Q: What chemical problem does this site on small ribosomal subunit protein uS8, from a Chlamydiota bacterium, pose for a nanobody?

A: It combines greasy helix surfaces, a strand with backbone groups available for pairing, and scattered charges. A binder has to cover the hydrocarbon without leaving polar groups unpartnered. Every structure and binding effect here comes from computation, not measurement.

Q: The target sequence is: MTVSDPIADLIVRIKNGIAAEHKYVDCPLSKQKVAILAVLKELGFINDYVVNEELRLVRVYLRYAAKLFVVSHDARSPCLS

The starting nanobody is: QVQLVESGGGSVQAGGSLRLSCAASGNTSNIYFMGWFRQGPGKEREGVASILRRGGSTYYTDSVKGRFTISQDNAKNTIYLQMNSLKPEDTAMYFCAGLQLLRGSGNEYYLSWYWGRGTQVTVSS

In silico complex, binder last:
Amino acid sequence: MTVSDPIADLIVRIKNGIAAEHKYVDCPLSKQKVAILAVLKELGFINDYVVNEELRLVRVYLRYAAKLFVVSHDARSPCLS
Amino acid sequence: QVQLVESGGGSVQAGGSLRLSCAASGNTSNIYFMGWFRQGPGKEREGVASILRRGGSTYYTDSVKGRFTISQDNAKNTIYLQMNSLKPEDTAMYFCAGLQLLRGSGNEYYLSWYWGRGTQVTVSS
Repeated sequence: MTVSDPIADLIVRIKNGIAAEHKYVDCPLSKQKVAILAVLKELGFINDYVVNEELRLVRVYLRYAAKLFVVSHDARSPCLS
Repeated sequence: QVQLVESGGGSVQAGGSLRLSCAASGNTSNIYFMGWFRQGPGKEREGVASILRRGGSTYYTDSVKGRFTISQDNAKNTIYLQMNSLKPEDTAMYFCAGLQLLRGSGNEYYLSWYWGRGTQVTVSS
């Protein structure tokens, strides 16, 4: 199950979830993701996150009360817009 | 806009050591996460080590635990990766990445993810 870039995967899942107007997105659980999500929640970037240890997933509840801009500056793909 | 510049790569014999640096420049305020990722020949890019700048919490992939150490110098917006006991399997392009979280005026929130160009590490047996 390993994605090639786990933190970028989290960011992309949030970006895609917001674009699709989903209530939440799920992603594979890791300690680093949880630590990042804690910062995002504290700063108001997401509404909440919930850890599911049995399924090894974390559910991220997306926030729509604010305009969130997700921008990736990936030198490998300069033509993506 | 933030620019990330890696340095310190090179060729080394198995068992040797290298120290990578990644300096952030430009508008570097509110960078909450920085980390090292690598992509070996024919492999997918994987996370290696990272640090949450708030609190100093660190992460390491299992294959490098005990051999690699990530550290930071917040005054210089720089992170370091000390790589000891290098193995041929550590051969890869090593990339620095950073996550910037900014609030604009009103109710605007910016989540910006930056990559450097990478630095090559080659470990010969």

Numbering each chain sequentially, with no antibody scheme, how do they meet?

A: The binder's CDR3 loop pairs backbone to backbone with target Lys67, Phe69, Val71 and His73. CDR1 and CDR2 lie against the helix running from target Lys31 to Leu43.

Q: What does L52I do in CDR2?

A: Predicted affinity is essentially unchanged. Leucine and isoleucine both rest on target Ala35, which seems indifferent to where the chain branches. The starting sequence remains the working design.

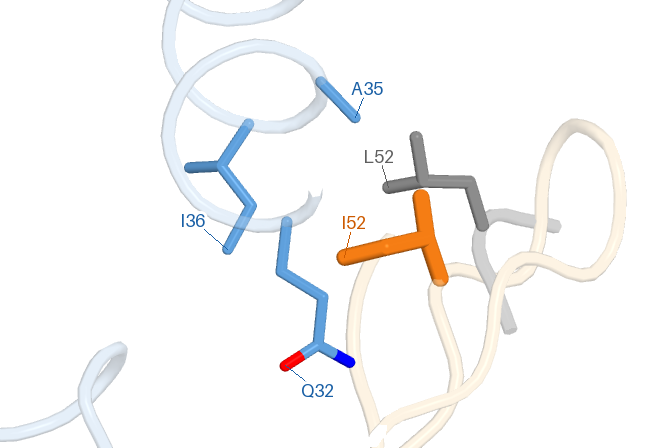
L52I is shown near target Gln32, Ala35 and Ile36, with the old side chain gray, the new one orange and target residues blue. The close-ups each come from a single predicted structure, whose polar contacts are dashed; the text goes by what most predictions agree on, which may be fewer bonds.

Q: And its neighbor, I51A?

A: Predicted affinity increases, and this mutant becomes the working design. Ile51 has no steady target contact, and alanine only grazes target Gln32. Elsewhere, binder Ser50 gains a hydrogen bond to target Asp5 while some hydrophobic contacts come and go, so the benefit is probably indirect.

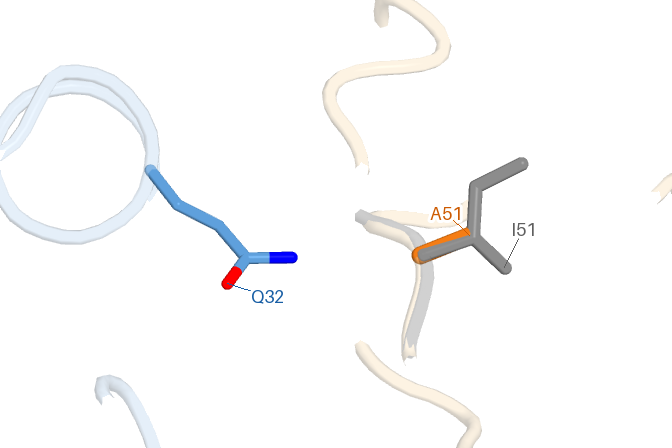
I51A is shown beside target Gln32, with the old binder laid onto the new pose.

Q: What about W113T in CDR3?

A: The mutation increases predicted affinity and is kept. Tryptophan lies against target Ala8, Ile11 and Ser72. In a shifted pose, threonine touches target Ile7 and Ala8 and hydrogen-bonds to Asp5 and Ser72, preserving the backbone pairing. Its methyl and hydroxyl appear to suit a spot that is part greasy, part polar.

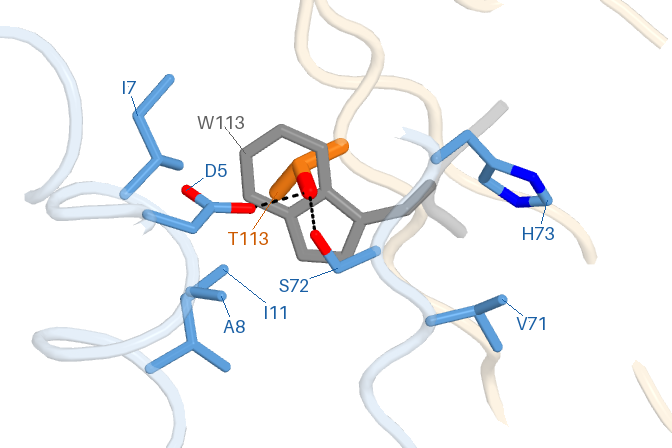
W113T is shown with target Asp5, Ile7, Ala8, Ile11 and Ser72.

Q: How does Y114L fare next door?

A: Predicted affinity decreases, so Tyr114 stays. Tyrosine lies against target His73, which leucine hardly reaches. The lost ring contact may contribute.

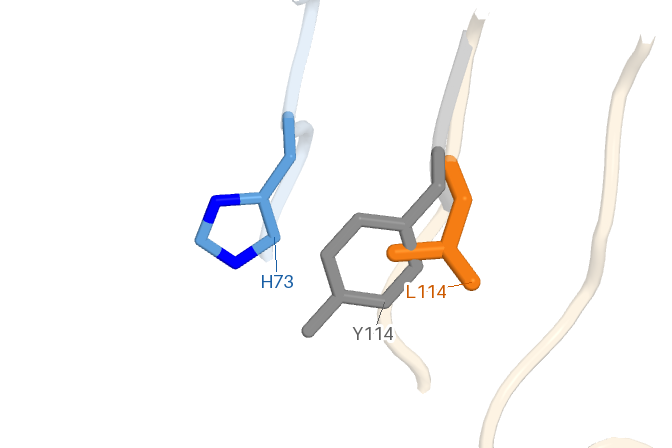
Y114L is shown beside target His73.

Q: What happens with S50D in CDR2?

A: There is a large decrease in predicted affinity, and the mutant is dropped. Serine now only brushes target Gln32 and Ala35, and aspartate brushes Gln32 without forming a salt bridge. Binder Leu52 and Tyr59 both lose target Ala35. An unpartnered charge may be unsettling this face.

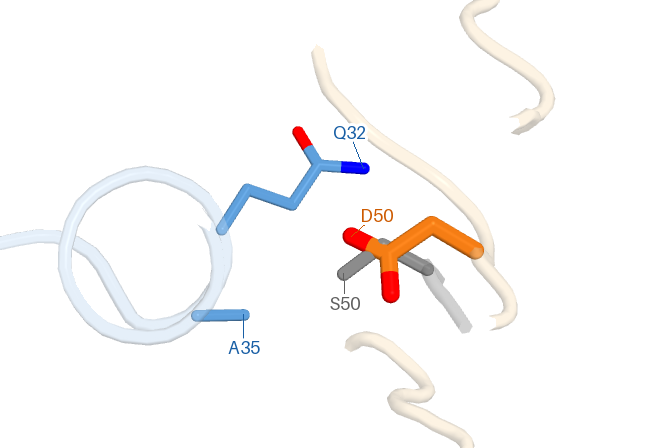
S50D is shown with target Gln32 and Ala35.

Q: What does T113L give?

A: Predicted affinity decreases sharply against the working design. Leucine keeps the backbone pairing and the contacts with target Ile7 and Ala8, but cannot hydrogen-bond to Asp5 or Ser72. Hydrocarbon alone seems insufficient here.

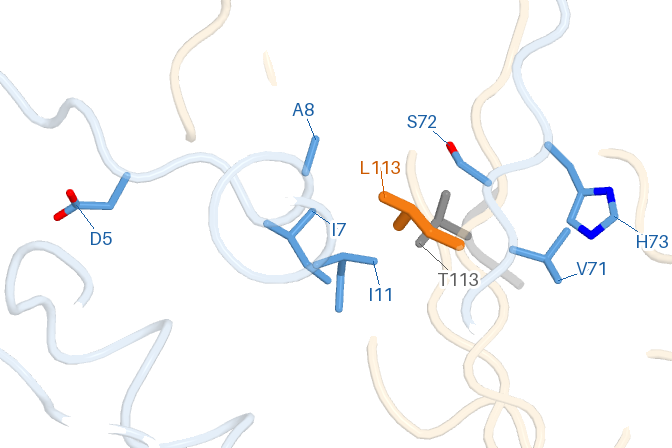
T113L is shown with target Asp5, Ile7, Ala8 and Ser72.

Q: And T113Y?

A: This mutant also decreases predicted affinity, though less severely. Tyrosine retains the packing and the hydrogen bond to target Asp5, but loses the one to Ser72. Its hydroxyl, far out on a ring, apparently does only part of threonine's job.

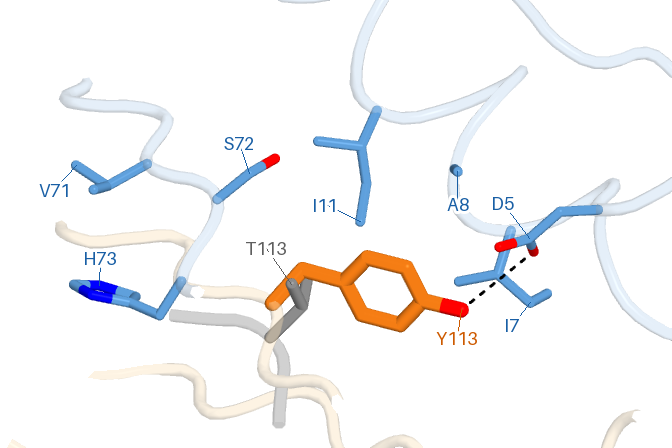
T113Y is shown with target Asp5, Ile7, Ala8 and Ser72.

Q: What about T113E?

A: The decrease in predicted affinity is large, and Thr113 stays. Glutamate touches target Ser72, but both side-chain hydrogen bonds disappear, along with the packing on Ile7 and Ala8. An acid is probably a poor neighbor for target Asp5. Every variant here keeps the backbone pairing, which points to the side chain as the difference.

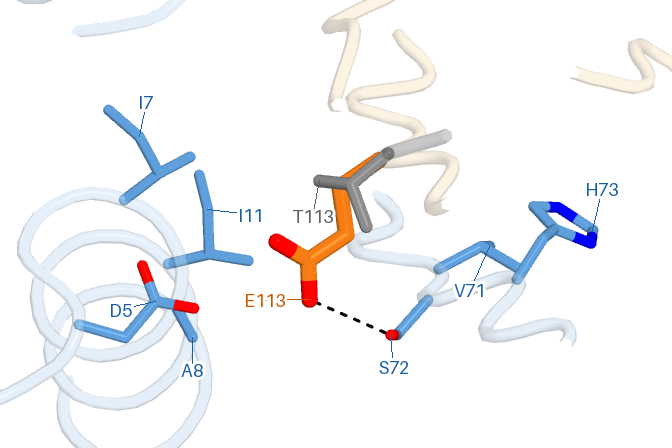
T113E is shown with target Asp5, Ile7, Ala8 and Ser72.

Q: How do F33M, S50T, L99K and L101V behave together?

A: Together they decrease predicted affinity, and none is carried forward. The pose shifts. Binder Met33 touches target Gln32 in place of Ile7, Ala35 and Ile36, while Thr50 scarcely makes contact. Binder Lys99 gains a salt bridge to target Asp5, and Val101 trades target Phe45 for Ile36, Val39, Leu40 and Leu43. No single mutation can be blamed, but a new salt bridge does not guarantee a better prediction.

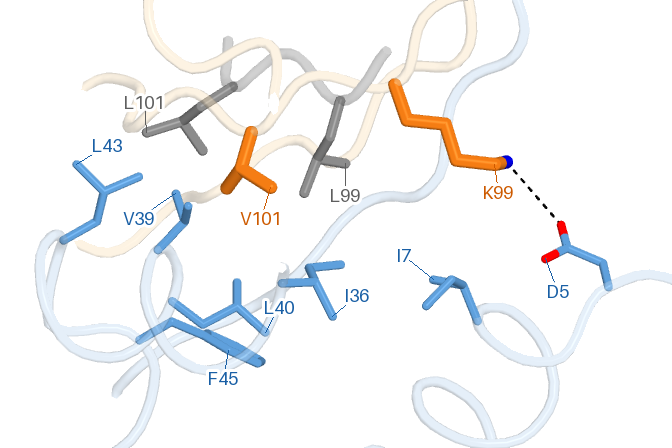
L101V and L99K are shown with target Asp5, Ile36, Val39, Leu40, Leu43 and Phe45.

Q: What does F33Y do in CDR1?

A: It increases predicted affinity and joins the working design. The ring still covers target Ile7, Ala35 and Ile36, while binder Leu99 settles onto target Ile36 and binder Leu101 onto target Leu43. The hydroxyl shows no hydrogen bond to the target, so the gain may come from better seating nearby.

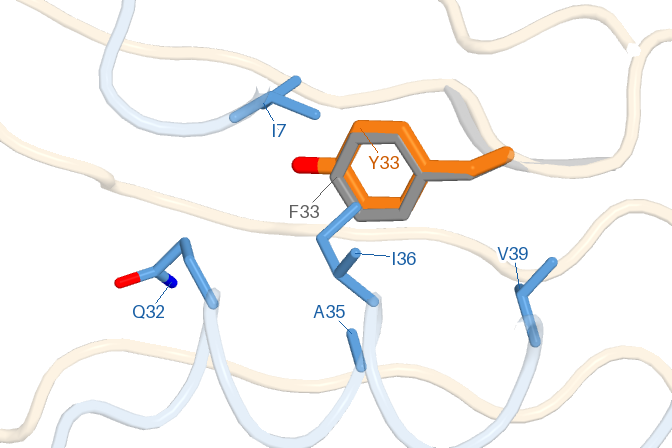
F33Y is shown with target Ile7, Ala35 and Ile36.

Q: What about L111F in CDR3?

A: Predicted affinity decreases steeply, so the mutant is set aside. Leucine touches target Ile11 and Leu68, whereas phenylalanine keeps Ile11 and exchanges Leu68 for Leu40 and Phe45. Binder Leu99 and Leu101 lose their newly gained contacts, suggesting that the ring fits poorly among these particular neighbors.

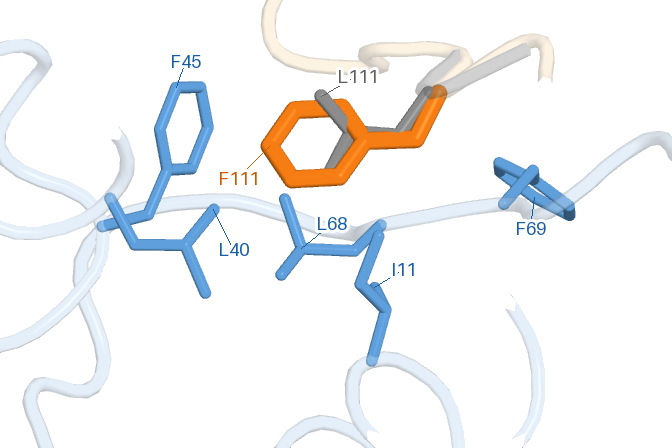
L111F is shown with target Ile11, Leu40, Phe45 and Leu68.

Q: And Y109R in the same loop?

A: A decrease in predicted affinity follows, and the working design stands. Arginine keeps the backbone pairing and the contact with target Phe45, swaps Ala66 for Leu68, and finds no salt bridge. Binder Leu111 loses target Leu68, a possible cost in this setting.

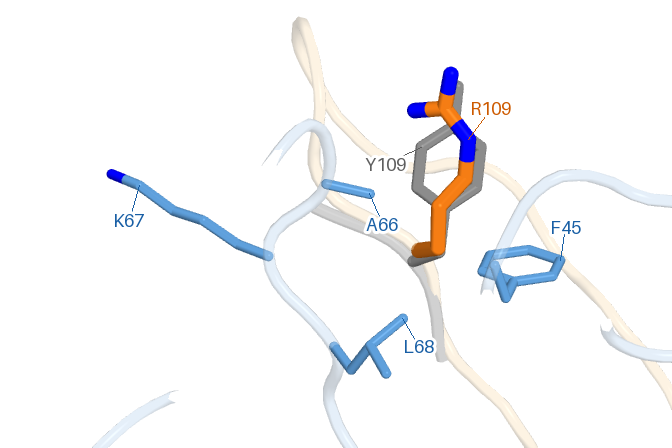
Y109R is shown with target Phe45, Ala66, Lys67 and Leu68.

Q: How does S112F compare?

A: It brings a large decrease in predicted affinity and is not kept. Phenylalanine covers target Val71 and His73, which serine only skims. However, binder Tyr33 loses target Ile7, binder Thr113 loses target Ala8, and binder Arg45 loses its salt bridge to target Asp74. Those distant losses may outweigh the local gain.

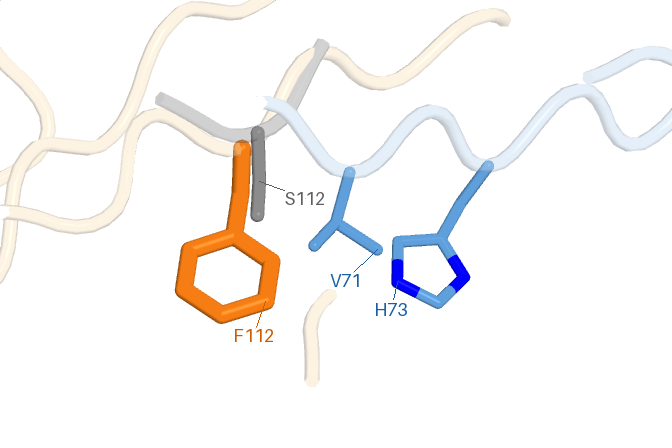
S112F is shown with target Val71 and His73.

Q: What does Y114F do?

A: Predicted affinity decreases greatly, so tyrosine remains. Both rings lie against target His73, and the contacts do not explain the loss. Since leucine also fares poorly here, the hydroxyl may matter in some less direct way.

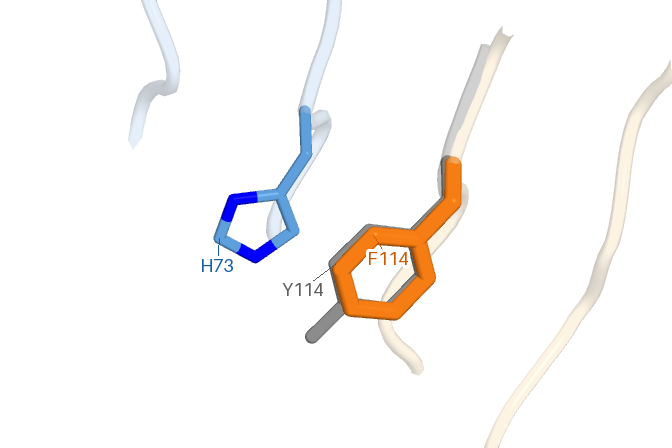
Y114F is shown beside target His73.

Q: What about S50G?

A: Predicted affinity holds about level, and the working design keeps serine. Glycine's backbone hydrogen-bonds to target Gln32, as do binder Tyr33 and Tyr59, while binder Leu101 loses target Leu43. Serine's lightly touching side chain seems dispensable.

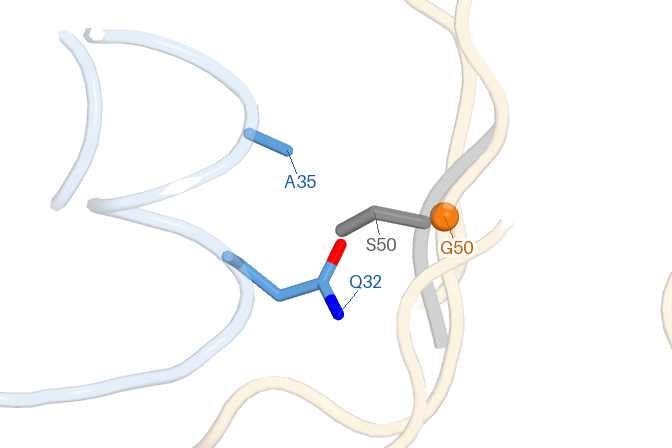
S50G is shown with target Gln32 and Ala35.

Q: How do L101V, Y109R, L111F and S112F behave together?

A: The combination increases predicted affinity and becomes the working design, although three of its mutations each decrease it alone. Binder Val101 keeps target Leu43 and Phe45, and binder Arg109 keeps Phe45 but gives up Ala66. Binder Phe111 now reaches target Ile11, Leu40, Phe45 and Leu68 at once, and binder Phe112 covers target Val71 and His73. The losses elsewhere seen with the single mutants do not recur. Perhaps the smaller valine makes room for Phe111, but no mutant isolates that effect, so the credit belongs to the set.

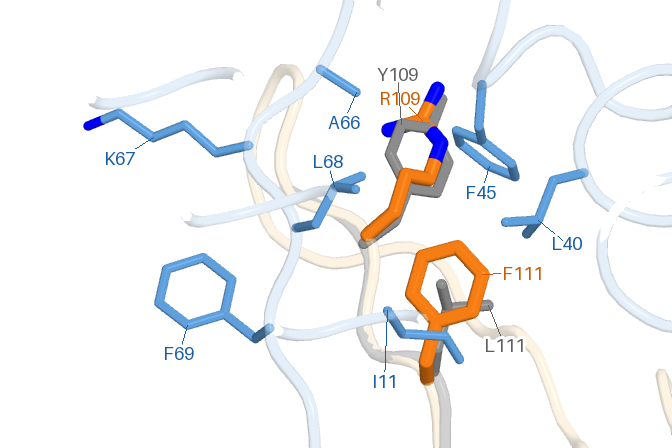
L111F and Y109R are shown with target Ile11, Leu40, Phe45, Ala66 and Leu68.

Q: Which design is best overall?

A: That combined mutant, carrying F33Y, I51A, L101V, Y109R, L111F, S112F and W113T. Its modelled interface is confident, and its predicted affinity is greatly increased over the start.

Its sequence is: QVQLVESGGGSVQAGGSLRLSCAASGNTSNIYYMGWFRQGPGKEREGVASALRRGGSTYYTDSVKGRFTISQDNAKNTIYLQMNSLKPEDTAMYFCAGLQVLRGSGNERYFFTYWGRGTQVTVSS

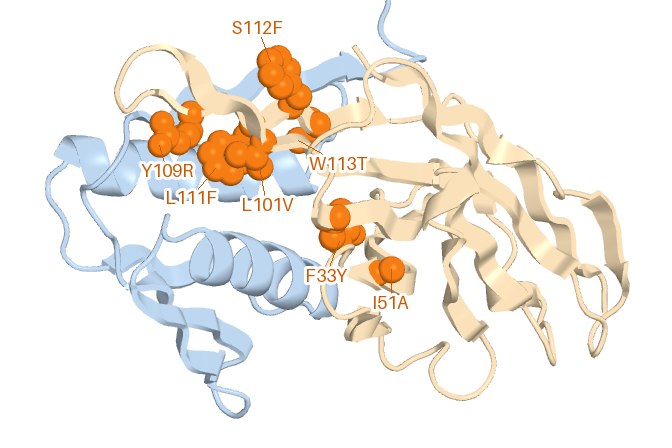
The whole final complex is shown with the target pale blue, the binder pale orange and the side chains that differ from the start as orange spheres.

Q: What does this target want from a binder?

A: The predictions favor a CDR3 whose backbone pairs with the target strand from Lys67 to Ala75, with hydrophobic side chains covering target Ile11, Leu40, Leu43, Phe45 and Leu68. Phenylalanines at binder positions 111 and 112 are favored in company with Val101 and Arg109, but not singly.

At binder position 113 they favor a small side chain with a hydroxyl, threonine, serving both target Asp5 and Ser72. Tyrosine is preferred at binder position 33, over target Ile7, Ala35 and Ile36, and at 114, against target His73. Alanine suits binder position 51, and 50 accepts serine or glycine. Around these, binder Arg45, Arg54 and Asp62 form modelled salt bridges with target Asp74, Glu42 and Lys31, respectively.

The predictions disfavor acids at binder positions 50 and 113, bulky or purely greasy residues at 113, leucine or phenylalanine at 114, and larger side chains that gain local contacts at their neighbors' expense.